Engineer: The target is an abasic site processing protein from Pseudomonadota, and the site on it combines exposed loops with parts of helices and strands. Our partner for it is a helical minibinder of 90 residues.

Target sequence: MCGRFAIYTPFRRLGQQLGLDFDFPPRYNIAPTQNIPIVRLAADGGFEVAEAHWGLIPFWAKDRKIGYSTINARAETVAEKPAFRAAFKHRRCIIPASGLYEWQDVGGKQKQHWFITDTEGDGLGFAGLWERWADPATGETLESCTIIVGPANDLV

Starting binder sequence: MKKKKKKKKKIAKKLIKIYKKSGVFSPEAIAFFKLLILFFLFNEDDDDDEEEFKFREIIAKISKNKKLRKLYDNFLDELEKFIEEDDKKQ

Co-folded model of the target and the binder:
């Protein structure tokens, strides 16, 4: 489960792969509900950077509250869950991350903290989904995203 | 495999009961309820891209119809409860 990450590296490999130059301001404590950068397919067939609320709001939702439970999507069920199913088919994205904060229970009340990074210091791309939702109460639109999580061997 | 079909039938029966209790039986409401069932429970084939696009258009239109919006919200509330019950059993 990914609940915190950082952006501060250049993402040169991802940029070369996608034909983009990234210039993200450093952020060392990115948390759910914040806006985060995503890289998605643009209408012209290339790739674009967009900002999205972390906590995916399905297009069918009546309000934003479901977003508190949609910060991650499990890879083994993402294609079937109503919250993620439509986005999984058509609105995949890459979420740039320089490092991922993890914690591990080590017994008692103590937790081991880990900061997981790319070995070359360039940054990684999480597999993600995005969605566009129209708030039925206000008419405003919100773009949101989730991070796909799975077994350790499902790196993106 | 058989569990997924049985779950879908159980959810559908509950949602049909909610629809019958709603008192909203116009041809519009019937067509909308059918689309809800198909989209959420029986979306299994490769041309569901067209169904998603159609569903998005209909959701935009129902915001202007108070009765249909209420039916939709009640449907979503029950769907969320059923998903929570299902996750508990797994």

What does the site offer?

Analyst: The target presents aromatic side chains at Phe59 and Trp60, and further nonpolar surface at Pro82 and Pro136. Around them lie the positive Lys62, Lys81, Arg85, Lys89 and Arg91, along with His90 and the negative Glu131. Every structure and binding outcome here comes from computation, not measurement. Each variant carries substitutions in the binder and is compared with the parent sequence, meaning the best design so far.

Engineer: If you tried Phe39 to Tyr, Asn43 to Tyr, Asp48 to Trp and Asp87 to Trp, what would you anticipate for binding?

Analyst: A large predicted decline, with no reliable placement of the binder. In the parent, Phe39 rests against the target's Phe59 and Trp60, Asn43 meets its Arg85, and Asp48 and Asp87 form salt bridges with its Lys89 and Lys81. Trading those acids for bulky rings may be costly, but the substitutions cannot be judged separately.

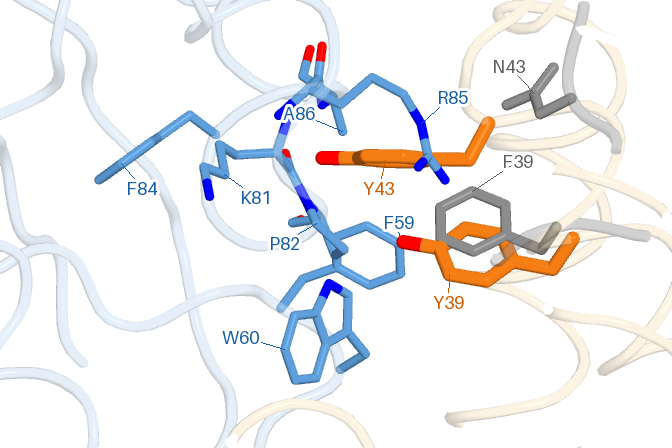
Asn43 to Tyr and Phe39 to Tyr overlaid on the parent's pose near target Phe59, Trp60 and Arg85, with old side chains gray, new ones orange and target residues blue. Throughout, dashed lines are the polar contacts of just the one model drawn; the text goes by what most predictions agree on, which may be fewer bonds.

Engineer: How do Lys10 to Arg, Phe39 to Tyr, Ser63 to Pro and Asp73 to Leu alter recognition of the target?

Analyst: Predicted recognition improves, and this becomes the parent sequence. Tyr39 keeps the aromatic contacts and adds a hydrogen bond to the backbone of target Pro82. Pro63 settles against the target loop from Pro136 to Gly139, which serine did not engage, and binder Ile62 replaces Arg69 against Pro136. Leu73 touches target Lys62 as aspartate did, while position 10 stays outside the interface. The new hydrogen bond and loop contact are both plausible contributors.

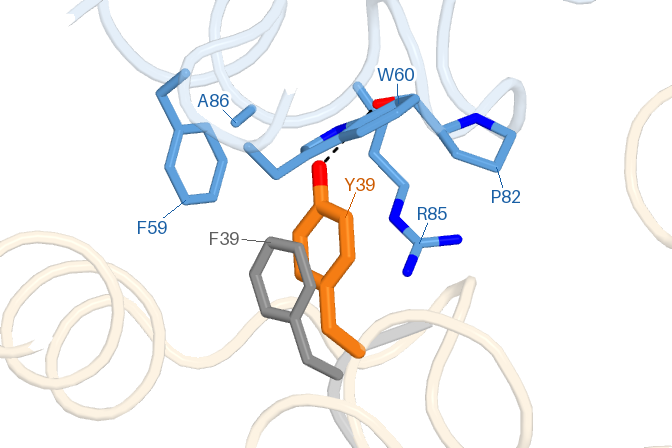
Phe39 to Tyr beside target Phe59, Trp60, Pro82 and Arg85.

Engineer: State how Phe32 to Leu, Leu41 to Ile and Ile83 to Phe alter the interaction.

Analyst: The modelled interaction is enhanced, and all three are carried forward. Ile83 only grazed the target's Trp60, whereas Phe83 lies against its Pro82. Aromatic faces pair well with proline rings, which may explain the gain. Positions 32 and 41 make no lasting contact, though they could matter through the binder's fold.

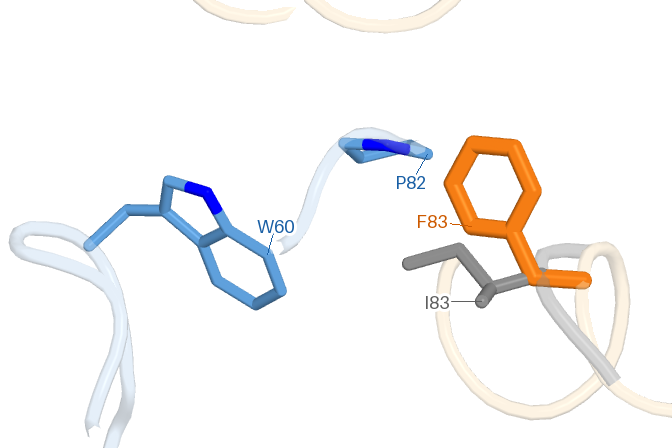
Ile83 to Phe with target Trp60 and Pro82.

Engineer: With Phe40 to Asn, Glu52 to Thr and Arg56 to Lys, would the binder hold on more firmly?

Analyst: No, far less firmly in the prediction, which finds no convincing complex. The parent's Phe40 covers target Trp60 and Pro82, and its Glu52 pairs with target Arg91. Its Arg56 lies along the target's Phe59, forms a salt bridge with Glu131 and hydrogen-bonds to the Arg132 backbone. Lysine keeps the charge but lacks arginine's flat, branched tip, and the other substitutions remove a ring and an acid.

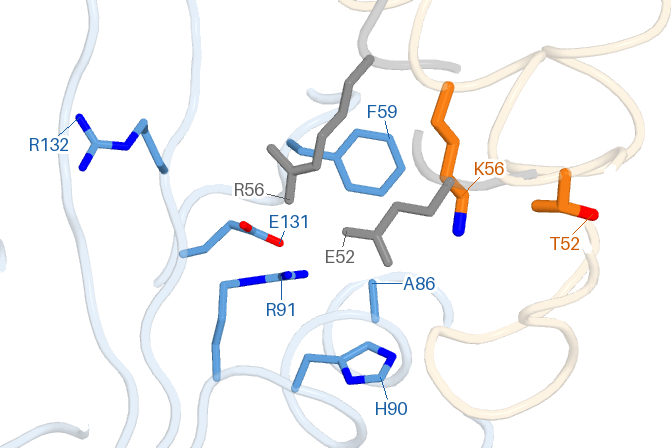
Arg56 to Lys and Glu52 to Thr on the parent's pose, near target Phe59, Arg91, Glu131 and Arg132.

Engineer: Is the variant with Asn43 to Gln, Asp49 to His and Asp87 to Tyr worse at binding than the parent?

Analyst: Yes, it is predicted to be much worse, and the binder sits differently. Gln43 meets the target's His90 instead of Arg85, and His49 loses aspartate's hydrogen bond to His90. Tyr87 spreads over target Glu80, Lys81 and Pro82 but gives up the salt bridge to Lys81. Binder Tyr39 also loses its bond to Pro82, and Phe55 leaves Trp60. The added surface apparently cannot repay these losses.

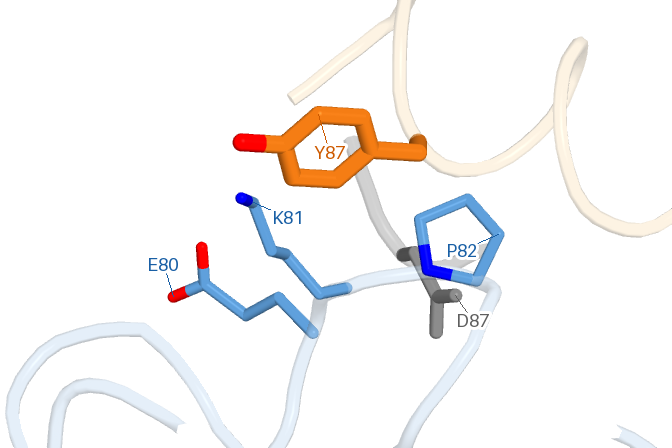
Asp87 to Tyr near target Glu80, Lys81 and Pro82, with the old binder overlaid on the new pose.

Engineer: What would you expect from Arg56 to Trp, Ile62 to Val, Pro63 to Leu and Phe83 to Val?

Analyst: A steep decline in predicted binding, leaving no trustworthy structure. Tryptophan cannot reproduce Arg56's salt bridge with target Glu131. The other substitutions alter the residues that meet the target's Pro136 loop and Pro82, so several parts of the interface are disturbed together.

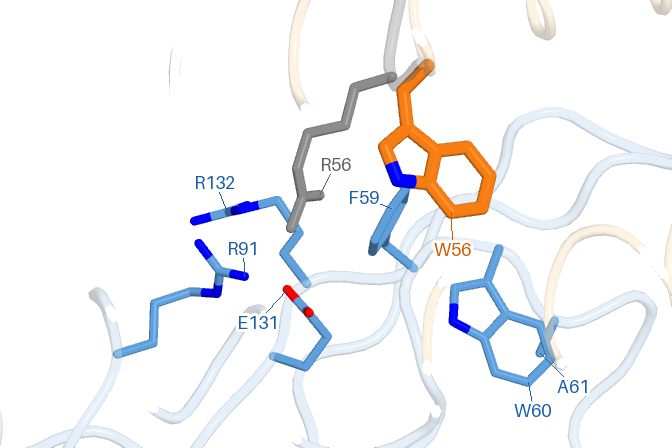
Arg56 to Trp on the parent's pose, beside target Phe59, Trp60, Glu131 and Arg132.

Engineer: How is recognition affected by Tyr39 to Ile, Phe55 to Met and Arg56 to Tyr?

Analyst: Computed recognition worsens greatly, and the binder's position becomes uncertain. All three original residues touch the target's Phe59, and Tyr39 and Phe55 also reach its Trp60. Reshaping that whole cluster while removing the charge at position 56 may spoil the fit.

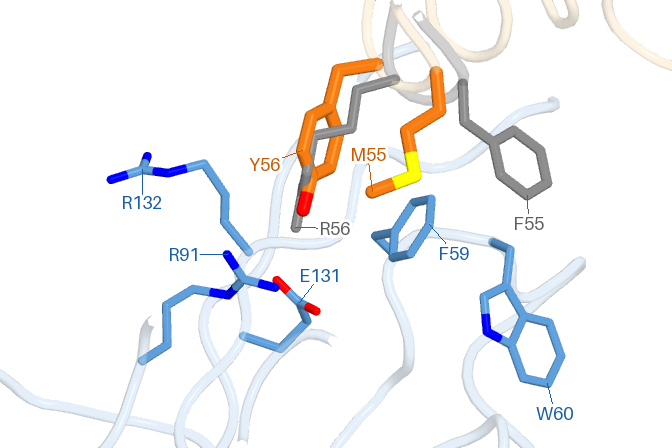
Arg56 to Tyr and Phe55 to Met on the parent's pose, near target Phe59, Trp60 and Glu131.

Engineer: What do Tyr39 to Ile, Arg56 to Gln and Phe83 to Tyr do to the interaction?

Analyst: The predicted interaction is greatly diminished, with no dependable arrangement to inspect. Isoleucine lacks Tyr39's ring and hydroxyl, and glutamine is shorter than arginine and cannot form a salt bridge with target Glu131. Tyr83 adds a hydroxyl to the ring that met target Pro82, with an effect that cannot be separated from the rest.

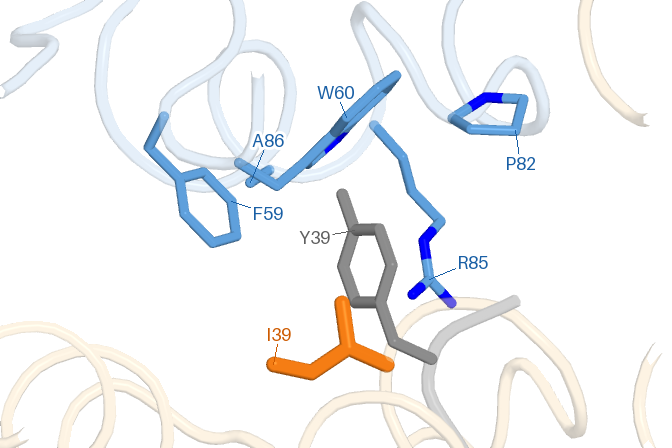
Tyr39 to Ile with target Phe59, Trp60, Pro82 and Arg85.

Engineer: Would Glu52 to Gln, Asp77 to Tyr and Glu80 to Tyr give a firmer hold?

Analyst: No, the expected hold is far weaker, and no credible complex emerges. In the parent, Glu52 pairs with the target's Arg91, while binder Asp77 and Glu80 both pair with its Lys62. Every replacement is neutral, suggesting that these acids collectively matter against this positive surface.

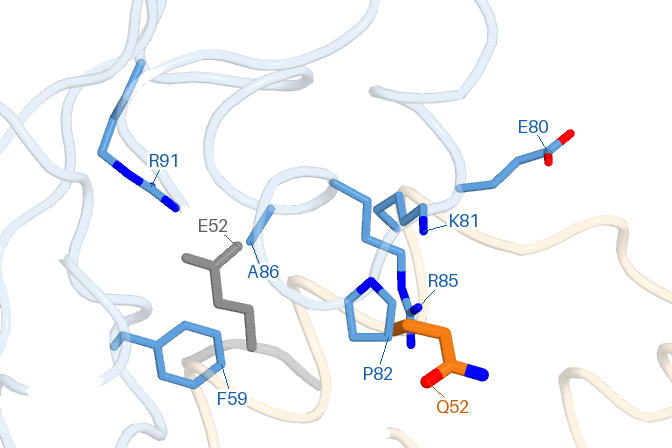
Glu52 to Gln on the parent's pose, with target Phe59, Arg85 and Arg91 among the residues drawn.

Engineer: Is the Asn43 to Pro variant worse at binding than the parent?

Analyst: No, it is predicted to be better, and it becomes the parent sequence. This loop position touches target Arg85 before and after, and binder Phe55 actually loses contact with target Trp60, so the contacts do not explain the gain. Proline restricts the backbone and may steady the loop in a useful shape.

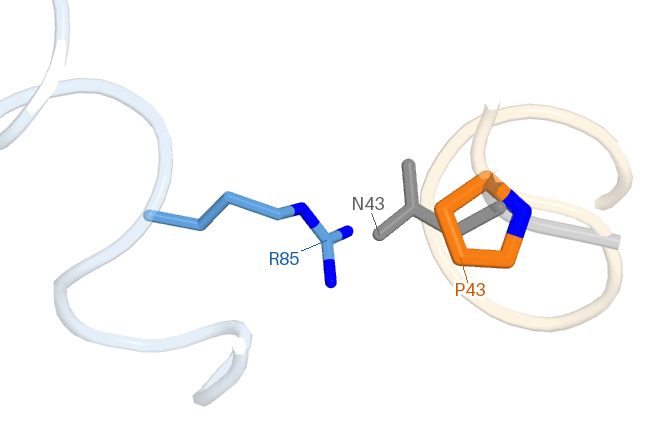
Asn43 to Pro beside target Arg85.

Engineer: If you tried Arg56 to Asp, Tyr72 to Phe and Glu80 to Lys, what would you anticipate?

Analyst: A large fall in predicted binding, without a well-defined complex. Two salt bridges become potential repulsions, since Asp56 would face the target's Glu131 and Lys80 its Lys62. Phe72 also lacks the hydroxyl with which tyrosine bonded to the backbone of target Trp60, although this variant cannot show whether that matters.

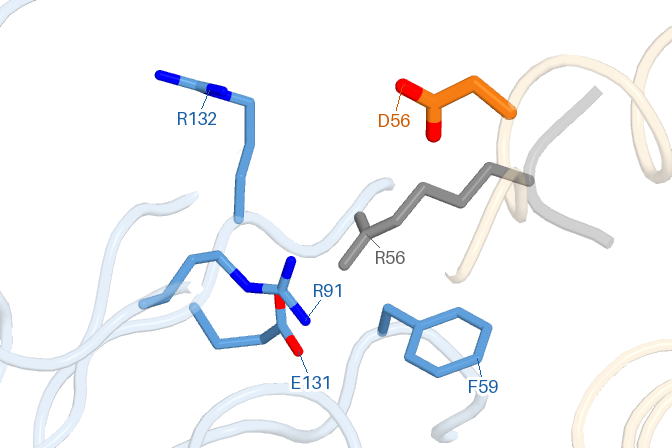
Arg56 to Asp on the parent's pose, near target Phe59, Arg91, Glu131 and Arg132.

Engineer: How do Asp49 to Glu, Pro63 to Thr and Asp87 to Val change recognition?

Analyst: Modelled recognition worsens, though less severely. Glu49 touches the target's His90 without aspartate's hydrogen bond. Thr63 keeps contact with target Pro136 but loses Thr138 and Gly139. Val87 meets target Ile66, where aspartate had only brushed Lys81, and binder Asp86 now pairs with that lysine. The lost hydrogen bond and reduced loop coverage may outweigh those additions.

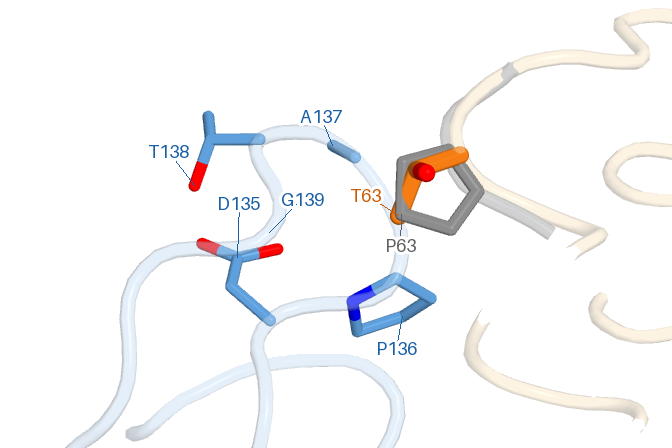
Pro63 to Thr beside the target stretch from Asp135 to Gly139.

Engineer: State how Asp48 to Gln alters the interaction.

Analyst: The computed interaction is sharply diminished. Asp48 has no persistent contact in this parent, and Gln48 only skims the target's Arg85 and Lys89, so direct contacts do not account for the drop. A negative charge near those positive residues may help even without a fixed salt bridge.

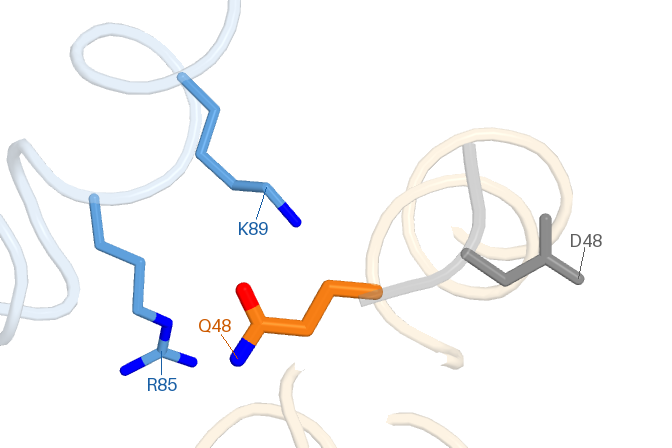
Asp48 to Gln near target Arg85 and Lys89.

Engineer: With Phe55 to Leu, Tyr72 to Phe and Leu76 to Ile, would the binder hold on more firmly?

Analyst: Yes, the prediction is a firmer hold, and this becomes the parent sequence. Leu55 keeps the contact with target Phe59. Phe72 exchanges a hydrogen bond to the target's Trp60 backbone for nonpolar contact with that residue, while staying against Pro136. Ile76 moves from target Lys62 to Trp60. Binder Asp48 gains salt bridges with Arg85 and Lys89, and Glu52 reaches Phe59, while Tyr39 lets go of Trp60 and Pro82, hydrogen bond included. Nonpolar cover for Trp60 and better charge pairing may together explain the gain.

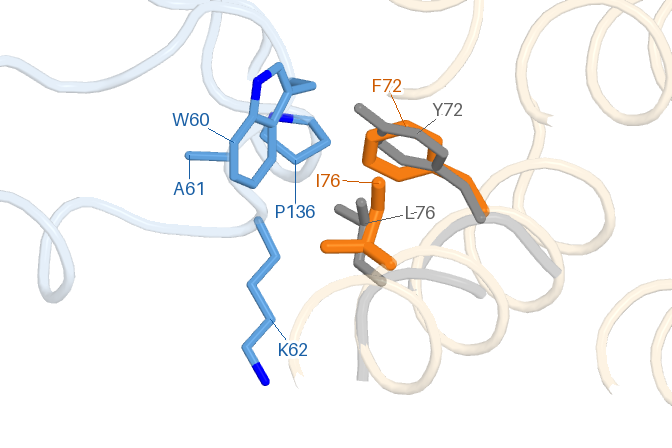
Tyr72 to Phe and Leu76 to Ile around target Trp60, Ala61, Lys62 and Pro136.

Engineer: Is the variant with Ile37 to Val, Asp47 to Gly, Asp48 to Thr and Ile62 to Leu worse than the parent?

Analyst: Yes, predicted binding is far worse, and the binder changes position. Thr48 loses the salt bridges to target Arg85 and Lys89, consistent with the earlier cost of removing that charge. Leu62 no longer reaches target Pro136, and binder Pro63 slips off Gly139. Positions 37 and 47 make no regular contact in either design.

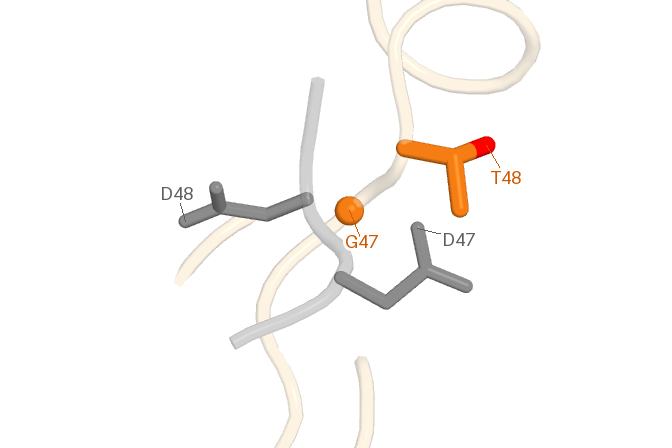
Asp48 to Thr and Asp47 to Gly, with the old binder overlaid on the new pose and no target residue close enough to draw.

Engineer: What would you expect from Tyr39 to Asp, Arg56 to Met, Ile62 to Tyr and Asp77 to Trp?

Analyst: A major predicted decline, with no assured docking position. Asp39 puts a charge where a ring met target Phe59 and Arg85. Met56 and Trp77 cannot keep the salt bridges to target Glu131 and Lys62, and Tyr62 may be too bulky beside target Pro136. Any of these could contribute.

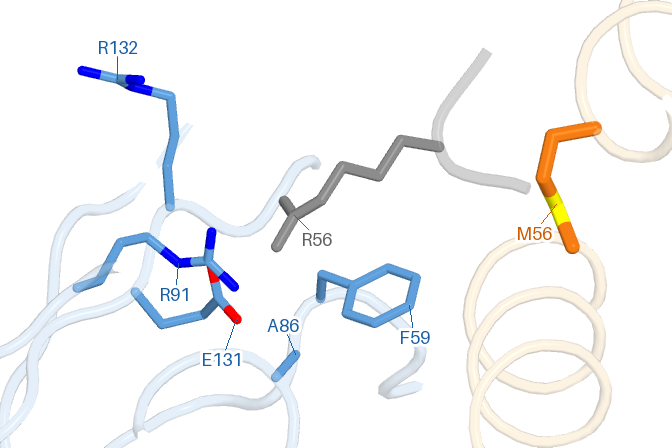
Arg56 to Met on the parent's pose, beside target Phe59, Arg91, Glu131 and Arg132.

Engineer: How do Met1 to Asp, Ile30 to Lys and Ile62 to Ala alter recognition?

Analyst: Predicted recognition worsens greatly, and the binder settles differently. Ala62 loses the target's Pro136, as does binder Phe72, and Pro63 loses Thr138 and Gly139. Isoleucine's size and shape may support this whole patch. Positions 1 and 30 lie outside the interface, but a lysine at 30 could also disturb the fold.

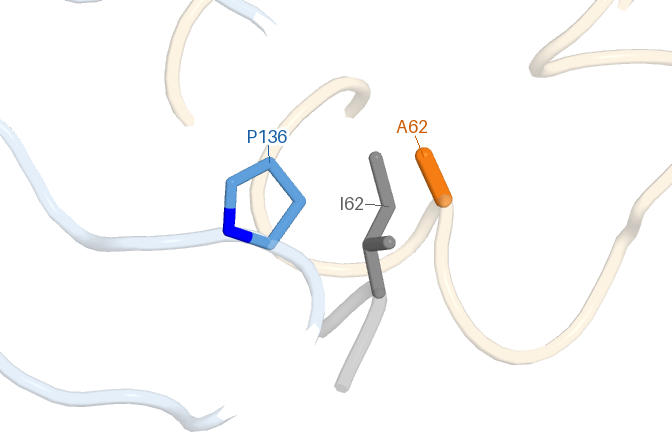
Ile62 to Ala beside target Pro136.

Engineer: What do Pro43 to Asn, Arg56 to Lys, Pro63 to Leu and Phe72 to Ile do to the interaction?

Analyst: The modelled interaction is greatly diminished, and the complex cannot be placed with confidence. Asn43 reverses a favorable substitution, and Lys56 may not match arginine's reach to target Glu131 and Arg132. Leu63 and Ile72 replace the rings that met the target's Pro136 loop and Trp60.

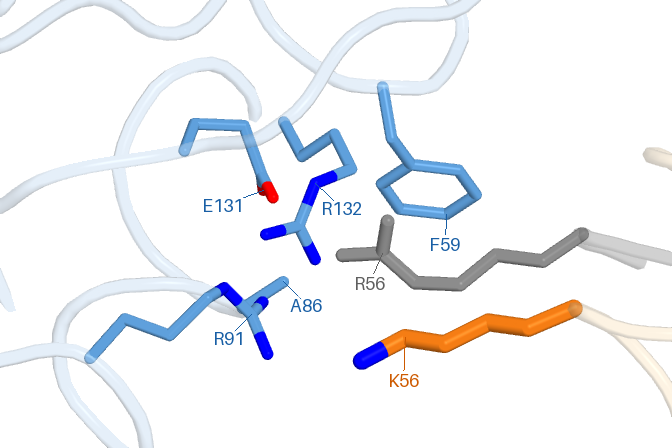
Arg56 to Lys on the parent's pose, near target Phe59, Arg91, Glu131 and Arg132.

Engineer: Which design comes out best overall?

Analyst: The parent sequence that gained Leu55, Phe72 and Ile76. It also carries Arg10, Leu32, Tyr39, Ile41, Pro43, Pro63, Leu73 and Phe83. It is predicted to bind far better than the starting design, with a confidently modelled interface.

Final binder sequence: MKKKKKKKKRIAKKLIKIYKKSGVFSPEAIALFKLLILYFIFPEDDDDDEEEFKLREIIAKIPKNKKLRKLFLNFIDELEKFFEEDDKKQ

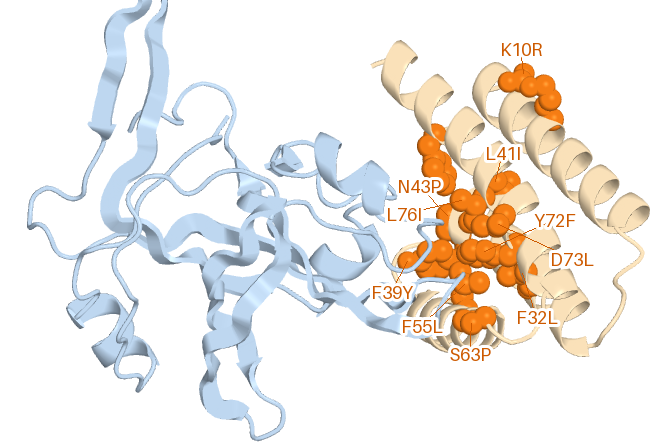
The whole final complex, with the target pale blue, the binder pale orange and side chains that differ from the start as orange spheres.

Engineer: So what does this target want from a binder?

Analyst: The predictions favor a nonpolar center bordered by matched charges. Binder Tyr39, Leu55 and Ile59 cover the target's Phe59, while Phe40, Ile59, Phe72, Ile76 and Phe83 surround its Trp60, with the rings at 40 and 83 also meeting Pro82. Ile62 and Pro63 fit the target's Pro136 loop, and proline is favored at binder loop position 43.

Around that center, the predictions favor acids at binder position 48 for the target's Arg85 and Lys89, at 52 for Arg91, at 77 for Lys62 and at 87 for Lys81, with Asp49 bonding to His90. Arginine at 56 suits the target's Glu131 and Arg132 backbone. Every variant that replaces it fares far worse, though always alongside other substitutions.

They disfavor neutralizing or reversing those charges, putting bulky rings in place of the acids, and replacing Ile62 or Pro63. The most direct evidence is for Pro43 and Asp48, the positions changed alone, while the other preferences are inferred from combined substitutions and modelled contacts.